# A nanobody against a DUF2185 domain-containing protein from Chitinophaga

Target: MNKQFPDKLTTVVIVTKWVMHKYEPILYVFHHEEDGMWEFTGKTQGIEDEDYNIIGLGEAISLEPDLLDIADLPPGYRAIRRTARGPWQISRLPGEDMHQR

Starting nanobody, numbered sequentially along the chain: QVQLVESGGGLVQAGGSLRLSCAASGFTASVWRMEWYRQAPGKEREGVAMIRPFGHGTRYADSVKGRFTISRDNAKNTVYLQMNSLKPEDTAVYYCNVLALQLYGPSEYYWGQGTQVTVSA

This is the structural model for those sequences.
Amino acid sequence: MNKQFPDKLTTVVIVTKWVMHKYEPILYVFHHEEDGMWEFTGKTQGIEDEDYNIIGLGEAISLEPDLLDIADLPPGYRAIRRTARGPWQISRLPGEDMHQR
Amino acid sequence: QVQLVESGGGLVQAGGSLRLSCAASGFTASVWRMEWYRQAPGKEREGVAMIRPFGHGTRYADSVKGRFTISRDNAKNTVYLQMNSLKPEDTAVYYCNVLALQLYGPSEYYWGQGTQVTVSA
């Protein structure tokens, strides 16, 4: 089933430099509840602040067409996979709201 | 044009509280890291507190842990510093610093003009 993002393709999204330059496939997808921002990262852990970038959503989809499989991911959720082309596993992000305690 | 507007500084007695604000405007980029630094007379500027968006974490200088709390409102691009149990040693000019993500470019740092905090004995 082909899904489409509700966001415009010109919407900016957060990526890492390795994703942007095609050194890593996207393995982690976050749809942040706070402001609806999308964040796409690869295998690199311990990412430094200066290694984050923004690109257009349309460009992200061109880099990783598999994003369309989770285009309906609601705000406050994440999708993670172990490998490129692997199945997405979806779970809820922890809220930043202190009321969760 | 990018602007950082700091507010909330002033004179307070030891043991008192202040809340600093820094509102970022004019950004066409995504704001990632927001920080507070301070510089006391005759001393080097030092980091006080840092916050990343989306639960990517916070960090505090040891000298302020438990007394200061950083928070942010991403929709307003505003960072706050709640300063409790203030000591004369906290007297300094407090600066807001923002790391902004740029489309296809290196991230950029922006600095505010500073706001004076003076804690009297």
């Amino acid at each position: 089933m082909n899904k489409q993002f509700p966001d415009k393709l010109t919407t900016v999204v957060i990526v890492t430099k390795w994703v942007m330059h095609k050194y890593e496939p996207i393995l982690y997808v976050f749809h942040h509840e706070e402001d609806g921002m999308w964040e796409f990262t690869g295998k690199t852990q311990g990412i430094e602040d200066e290694d984050y970038n923004i690109i257009g959503l349309g460009e992200a989809i061109s880099l990783e067409p598999d994003l369309l499989d989770i285009a309906d991911l609601p705000p406050g959720y994440r999708a993670i996979r172990r490998t490129a082309r692997g199945p997405w596993q979806i779970s809820r992000l922890p809220g930043e709201d202190m009321h969760q305690r | 044009q990018v602007q950082l507007v700091e507010s909330g500084g002033g004179l307070v007695q030891a043991g008192g509280s202040l809340r600093l604000s820094c509102a970022a405007s004019g950004f066409t980029a995504s704001v990632w890291r927001m920080e507070w630094y301070r510089q006391a007379p005759g001393k080097e500027r030092e980091g006080v507190a840092m916050i990343r968006p989306f639960g990517h974490g916070t960090r505090y200088a040891d000298s302020v842990k438990g007394r200061f709390t950083i928070s942010r409102d991403n929709a307003k691009n505003t960072v706050y510093l709640q300063m409790n149990s203030l000591k004369p040693e906290d007297t300094a000019v407090y600066y807001c610093n923002v790391l902004a993500l740029q489309l296809y470019g290196p991230s950029e740092y922006y600095w505010g003009q500073g706001t004076q905090v003076t804690v009297s004995a």

All structures and binding effects here come from computation, not experiment.

## CDR2, CDR3 and the target's acidic residues

The first variant carried R52->T/Y104->A, and predicted affinity fell sharply. Binder R52 had formed a salt bridge with target D49, while binder Y104 had rested against target I55 and E59, hydrogen-bonding to the latter. The variant could not be placed reliably on the target. Losing the charge pair was a plausible cause, but the two mutations could not be separated.

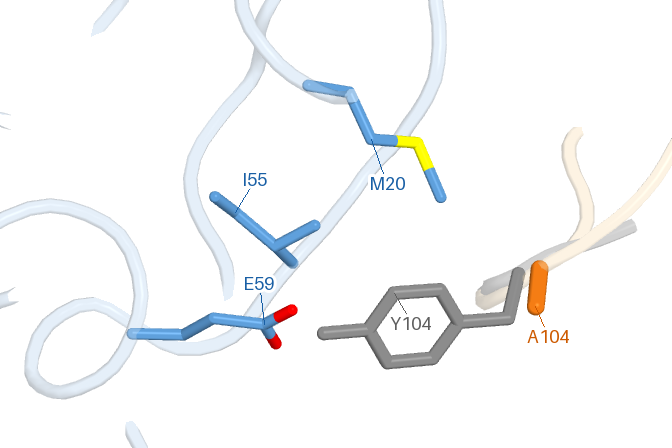
Y104->A near target M20, I55 and E59, with the old side chain gray, the new one orange and target residues blue. Throughout, dashed lines are the polar contacts of just the one model drawn; some don't hold up in repeat predictions, and the text doesn't count them.

Computationally, the binder carrying S30->G/Y104->G bound comparably to the baseline, which was kept. S30 had only grazed target I14, M37 and I54, and glycine made no lasting contact. G104 gave up the tyrosine's contacts, while binder L99 and Y109 settled against target E50. The Y104 ring therefore looked dispensable, shifting suspicion for the previous loss toward R52->T.

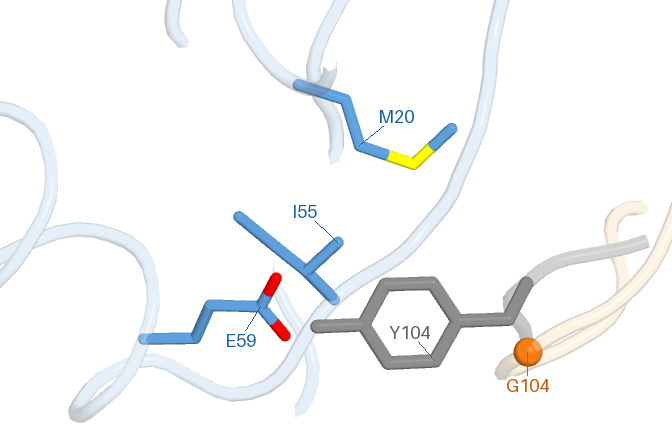
Y104->G beside target M20, I55 and E59.

L103->M/Y109->K was expected to lower affinity. Methionine lay against target I54 and I55 as leucine had, and lysine replaced a hydrogen bond to target E50 with a salt bridge. However, the binder shifted, and its W32 lost contact with target I14 and D49. The new charge pair apparently did not repay that disruption.

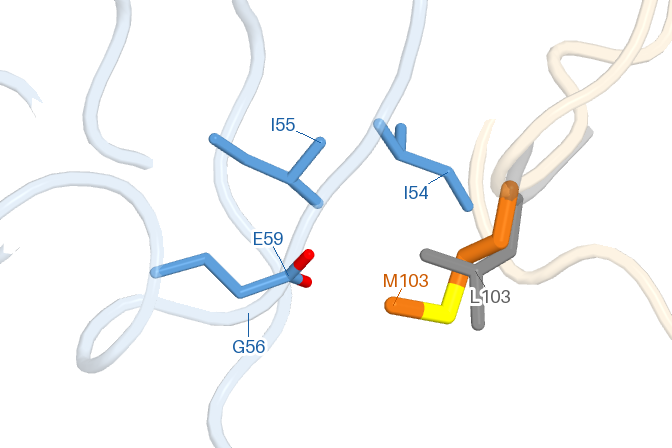
L103->M beside target I54, I55 and E59.

With G55->P/Y104->F, predicted affinity dropped steeply, and no dependable binding position emerged. The G55 backbone had hydrogen-bonded to target E96. Proline lacks an amide hydrogen and restricts the backbone, so it may have distorted CDR2. Phenylalanine also removed the hydroxyl available to target E59, leaving the cause uncertain.

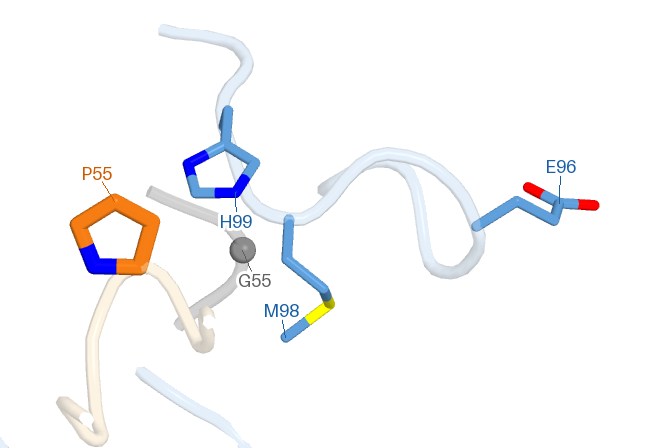
G55->P near target E96, M98 and H99.

The binder carrying L99->N alone compared very unfavorably with the baseline in the calculations. Leucine had packed against target D49, and with asparagine the complex could not be modelled with confidence. Even beside an acidic residue, this position seemed to need nonpolar bulk, perhaps to support the CDR3 loop.

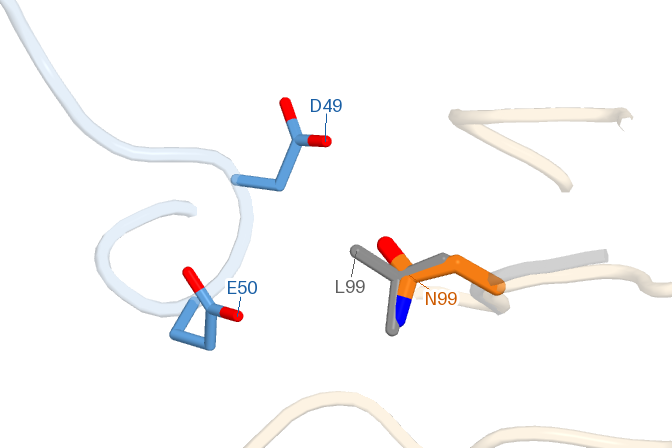
L99->N beside target D49 and E50.

G55->E/L101->V was expected to weaken binding. Binder L101 had nestled among target I14, Y52 and I54, which the shorter valine might struggle to reach. Glutamate, meanwhile, put a negative charge where glycine had bonded to target E96. Without a trustworthy structure, both explanations remained conjecture.

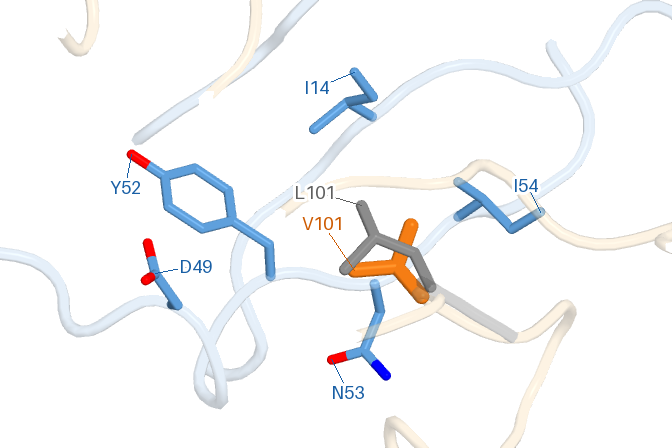
L101->V near target I14, Y52 and I54.

## The patch around target I14 and M37

Next came S30->D/Y104->F, for which predicted affinity was much worse and the binding position uncertain. Aspartate put a charge where serine had skimmed the nonpolar target residues I14, M37 and I54, a likely mismatch. Yet Y104->F had now featured in two large losses and could not be cleared.

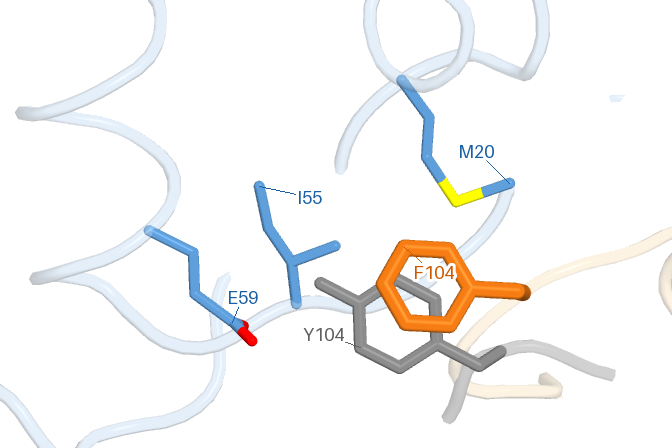
Y104->F beside target M20, I55 and E59.

Computationally, the binder carrying F54->Y bound better, and it became the baseline. The ring kept its packing against target H32, E34, D35 and M37. A backbone hydrogen bond to target E96 disappeared, but one to D35 formed, and binder L99 and Y109 gained packing on target E50. Tyrosine probably suited this mixed surface by combining an aromatic face with a hydrogen-bond donor.

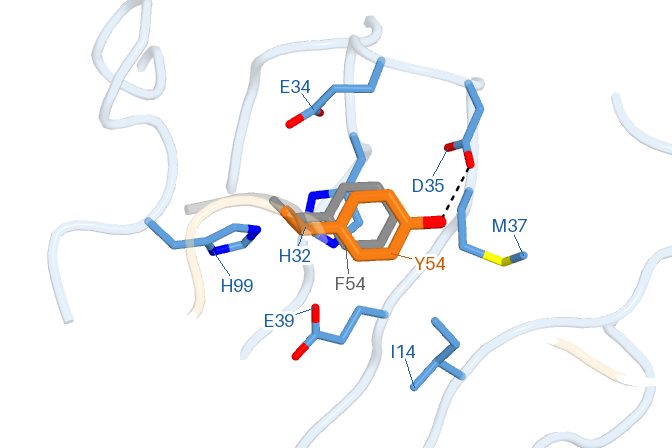
F54->Y beside target H32, E34, D35 and M37.

L101->S was expected to reduce affinity greatly. Leucine's packing against target I14, Y52 and I54 vanished, and the binder adopted a different orientation in which serine merely brushed target E33, D35 and G36. This single mutation suggested that L101 was a hydrophobic anchor that a small polar residue could not replace.

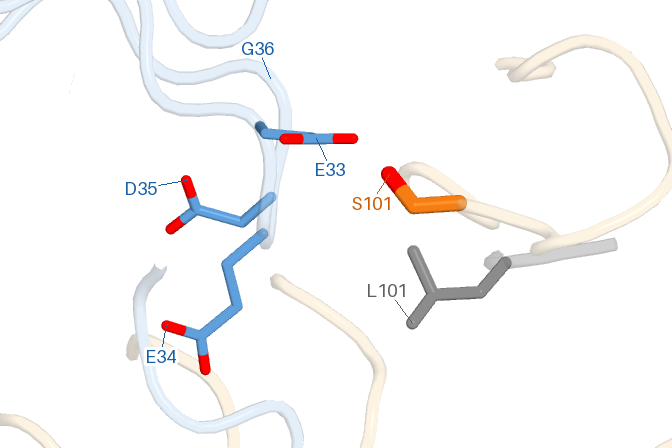
L101->S near target E33, D35 and G36, with the old binder laid onto the new pose.

## CDR3 and the strand around target N53

For G105->Q, predicted affinity was about unchanged, and the mutation was not retained. Glycine in this baseline and its replacement both made only glancing contact with target N53, while binder L99 lost its packing on target E50. The longer side chain apparently found little to engage.

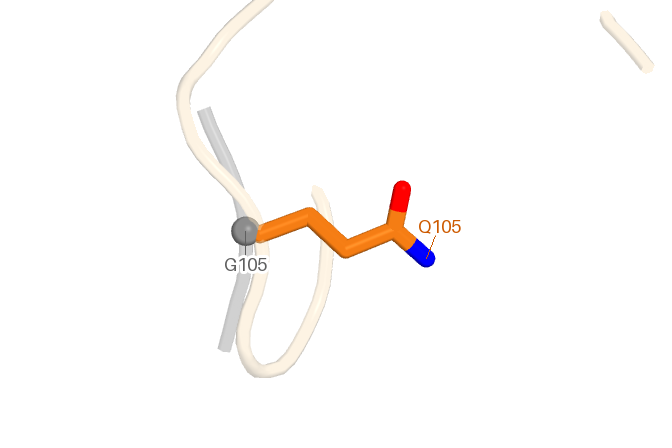
G105->Q, with no target residue near enough to draw.

The binder carrying S30->V/S107->P compared favorably with the baseline in the model, and both mutations were carried forward. Valine turned a marginal contact into packing against target I54. Proline did likewise at target E50, although binder Y109 lost its packing there. A better nonpolar match and a stiffer CDR3 were both plausible contributors.

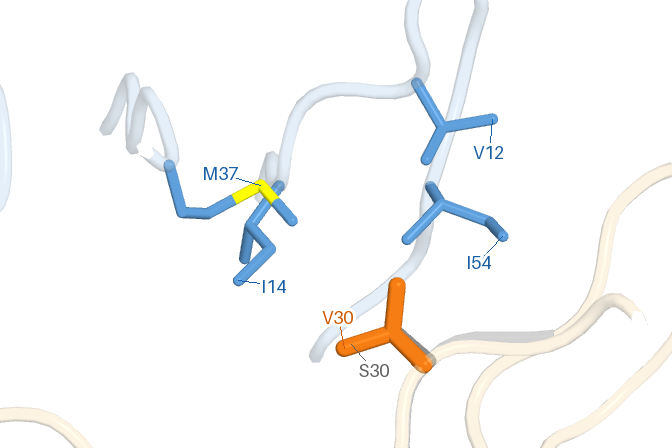
S30->V beside target V12, I14, M37 and I54.

A100->V/G105->Q was expected to raise affinity, and this variant became the baseline. Neither alanine nor valine at position 100 touched the target consistently. The backbones of binder Q105 and Q102 now hydrogen-bonded to target N53, and binder H56 engaged target R101, while binder L101 left target I14 and P107 left target E50. Valine may have reshaped the loop, but G105->Q had been neutral only on an earlier baseline, so the credit could not be assigned.

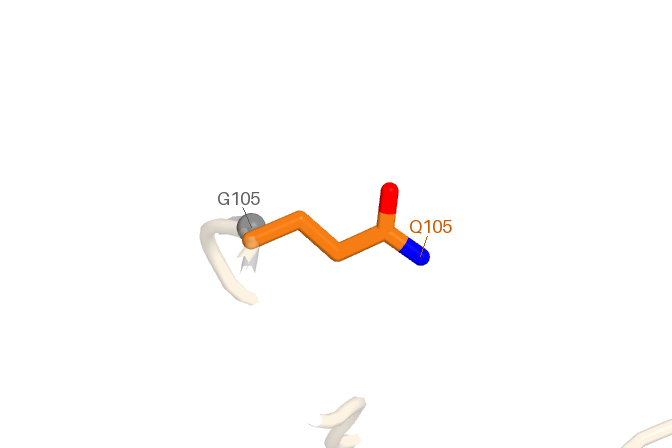
G105->Q on the later baseline, with no target residue within drawing range.

## The CDR2 loop and its CDR3 neighbors

With Y54->F/P107->R, predicted affinity worsened. Phenylalanine kept the ring packing but lost the hydrogen bond to target D35. Where proline had rested on target N53, arginine bonded to that residue and to the backbone of target E50 and Y52. However, binder Q102 and Q105 lost their backbone bonds to N53, suggesting that the new contacts came at the expense of loop geometry.

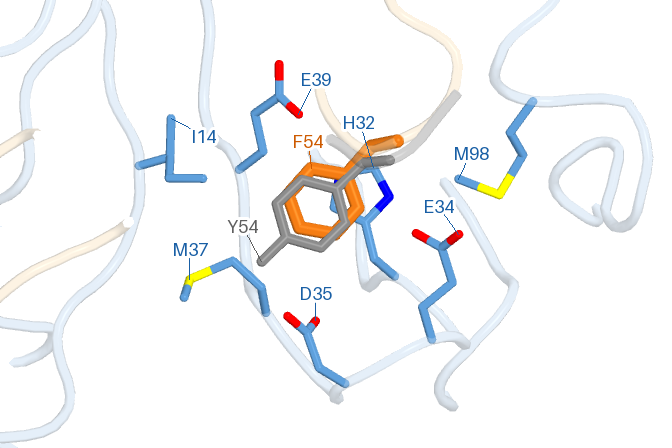
Y54->F beside target I14, H32, D35, M37 and M98.

Computationally, the binder carrying L101->I/Y109->R bound far less well than the baseline. Isoleucine touched target Y52, N53 and I54 just as leucine had. Arginine, despite its complementary charge, kept none of tyrosine's packing or hydrogen bonding with target E50. The contacts of binder H56 with target R101 and of Q102 with target N53 also disappeared. Losing Y109 looked costly, although isoleucine's different branching may have contributed.

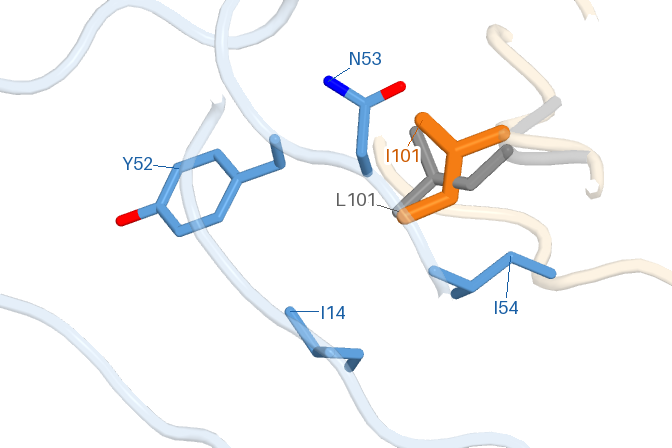
L101->I beside target I14, Y52, N53 and I54.

G55->V/Q102->K was expected to lower affinity. Glycine had only skirted target E96 and M98, whereas valine pressed against target R101, and neighboring binder H56 lost its hydrogen bonds to target E39 and R101. K102 also lacked glutamine's backbone bond to target N53. Added bulk may have crowded CDR2, though glycine was never replaced on its own.

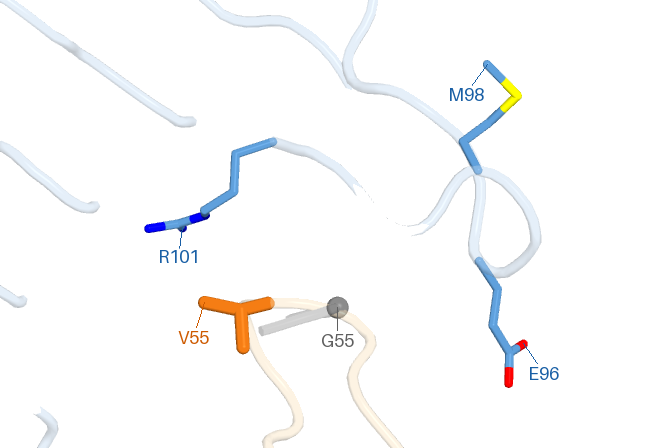
G55->V near target E96, M98 and R101.

For Y54->F/P107->S, predicted affinity declined. Phenylalanine again preserved the packing without the bond to target D35. Serine exchanged proline's contact with target N53 for a bond to the backbone of target E50, while binder L99 lost E50 and Q102 lost N53. The result was consistent with the earlier isolated benefit of Y54, though removing proline may also have mattered.

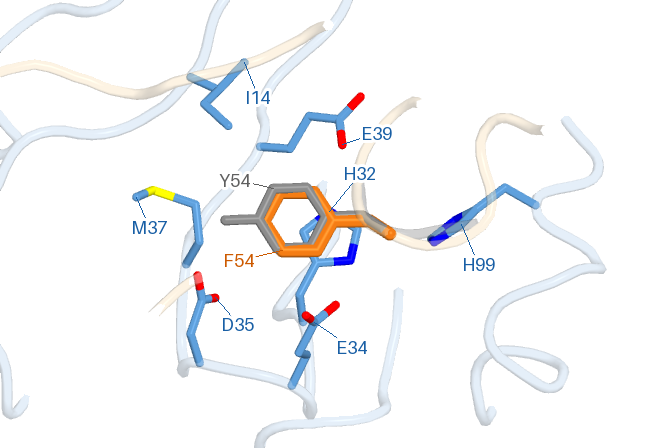
Y54->F, from the variant with P107->S, beside target I14, H32, D35 and M37.

The binder carrying Y54->H/L103->I compared unfavorably with the baseline in the predictions. Histidine still hydrogen-bonded to target D35 and added a backbone bond to E34, but the smaller ring no longer packed against I14. Isoleucine kept leucine's contacts with target V12, I54 and I55. Binder H56 lost target R101, and Q102 lost target N53. Keeping a bond to D35 was evidently not enough in this pair.

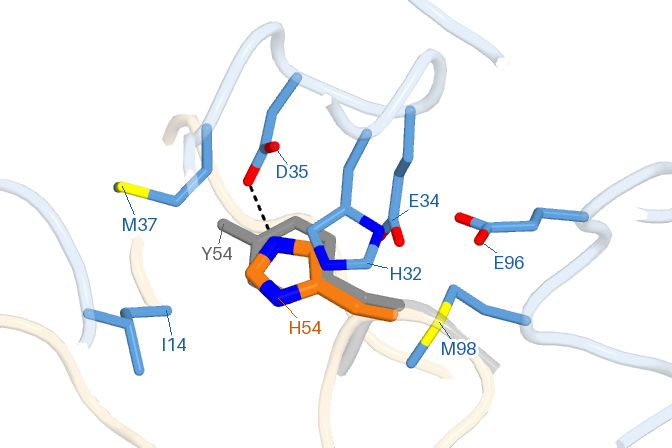
Y54->H beside target I14, H32, E34, D35 and M37.

## The interface as a whole

The best design combined S30->V, F54->Y, A100->V, G105->Q and S107->P. Its interface was modelled with confidence, and it was predicted to bind far better than the starting nanobody.

Final sequence: QVQLVESGGGLVQAGGSLRLSCAASGFTAVVWRMEWYRQAPGKEREGVAMIRPYGHGTRYADSVKGRFTISRDNAKNTVYLQMNSLKPEDTAVYYCNVLVLQLYQPPEYYWGQGTQVTVSA

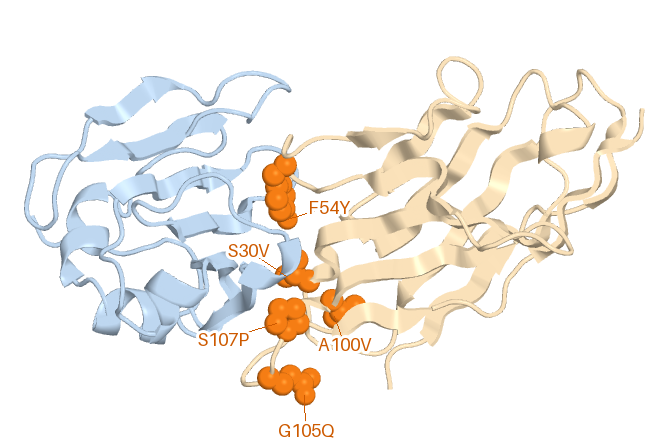
The final complex, with the target pale blue, the binder pale orange and side chains that differ from the start as orange spheres.

The predictions favored a binder that met target D49 and E50 with both charge and packing: salt bridges from R33 and R52, supported by W32, L99 and Y109. W32 and R33 were never mutated, so their importance rested on contacts alone. The target's nonpolar patch of V12, I14, Y52, I54 and I55 suited hydrophobic side chains, with binder V30, L101 and L103 joining W32.

In CDR2, the predictions favored tyrosine at position 54, packing against the target and bonding to its D35, followed by a small G55 and by H56 reaching target E39 and R101. In CDR3, they favored V100, Q105 and P107, a combination that accompanied backbone bonds to target N53. The Y104 side chain appeared optional.

The clearest things to avoid were small polar replacements for binder L99 or L101. Variants that removed R52, enlarged G55, put aspartate at position 30 or phenylalanine at 104, or replaced Y109 with a positive residue were also predicted to bind worse, although each carried a second mutation.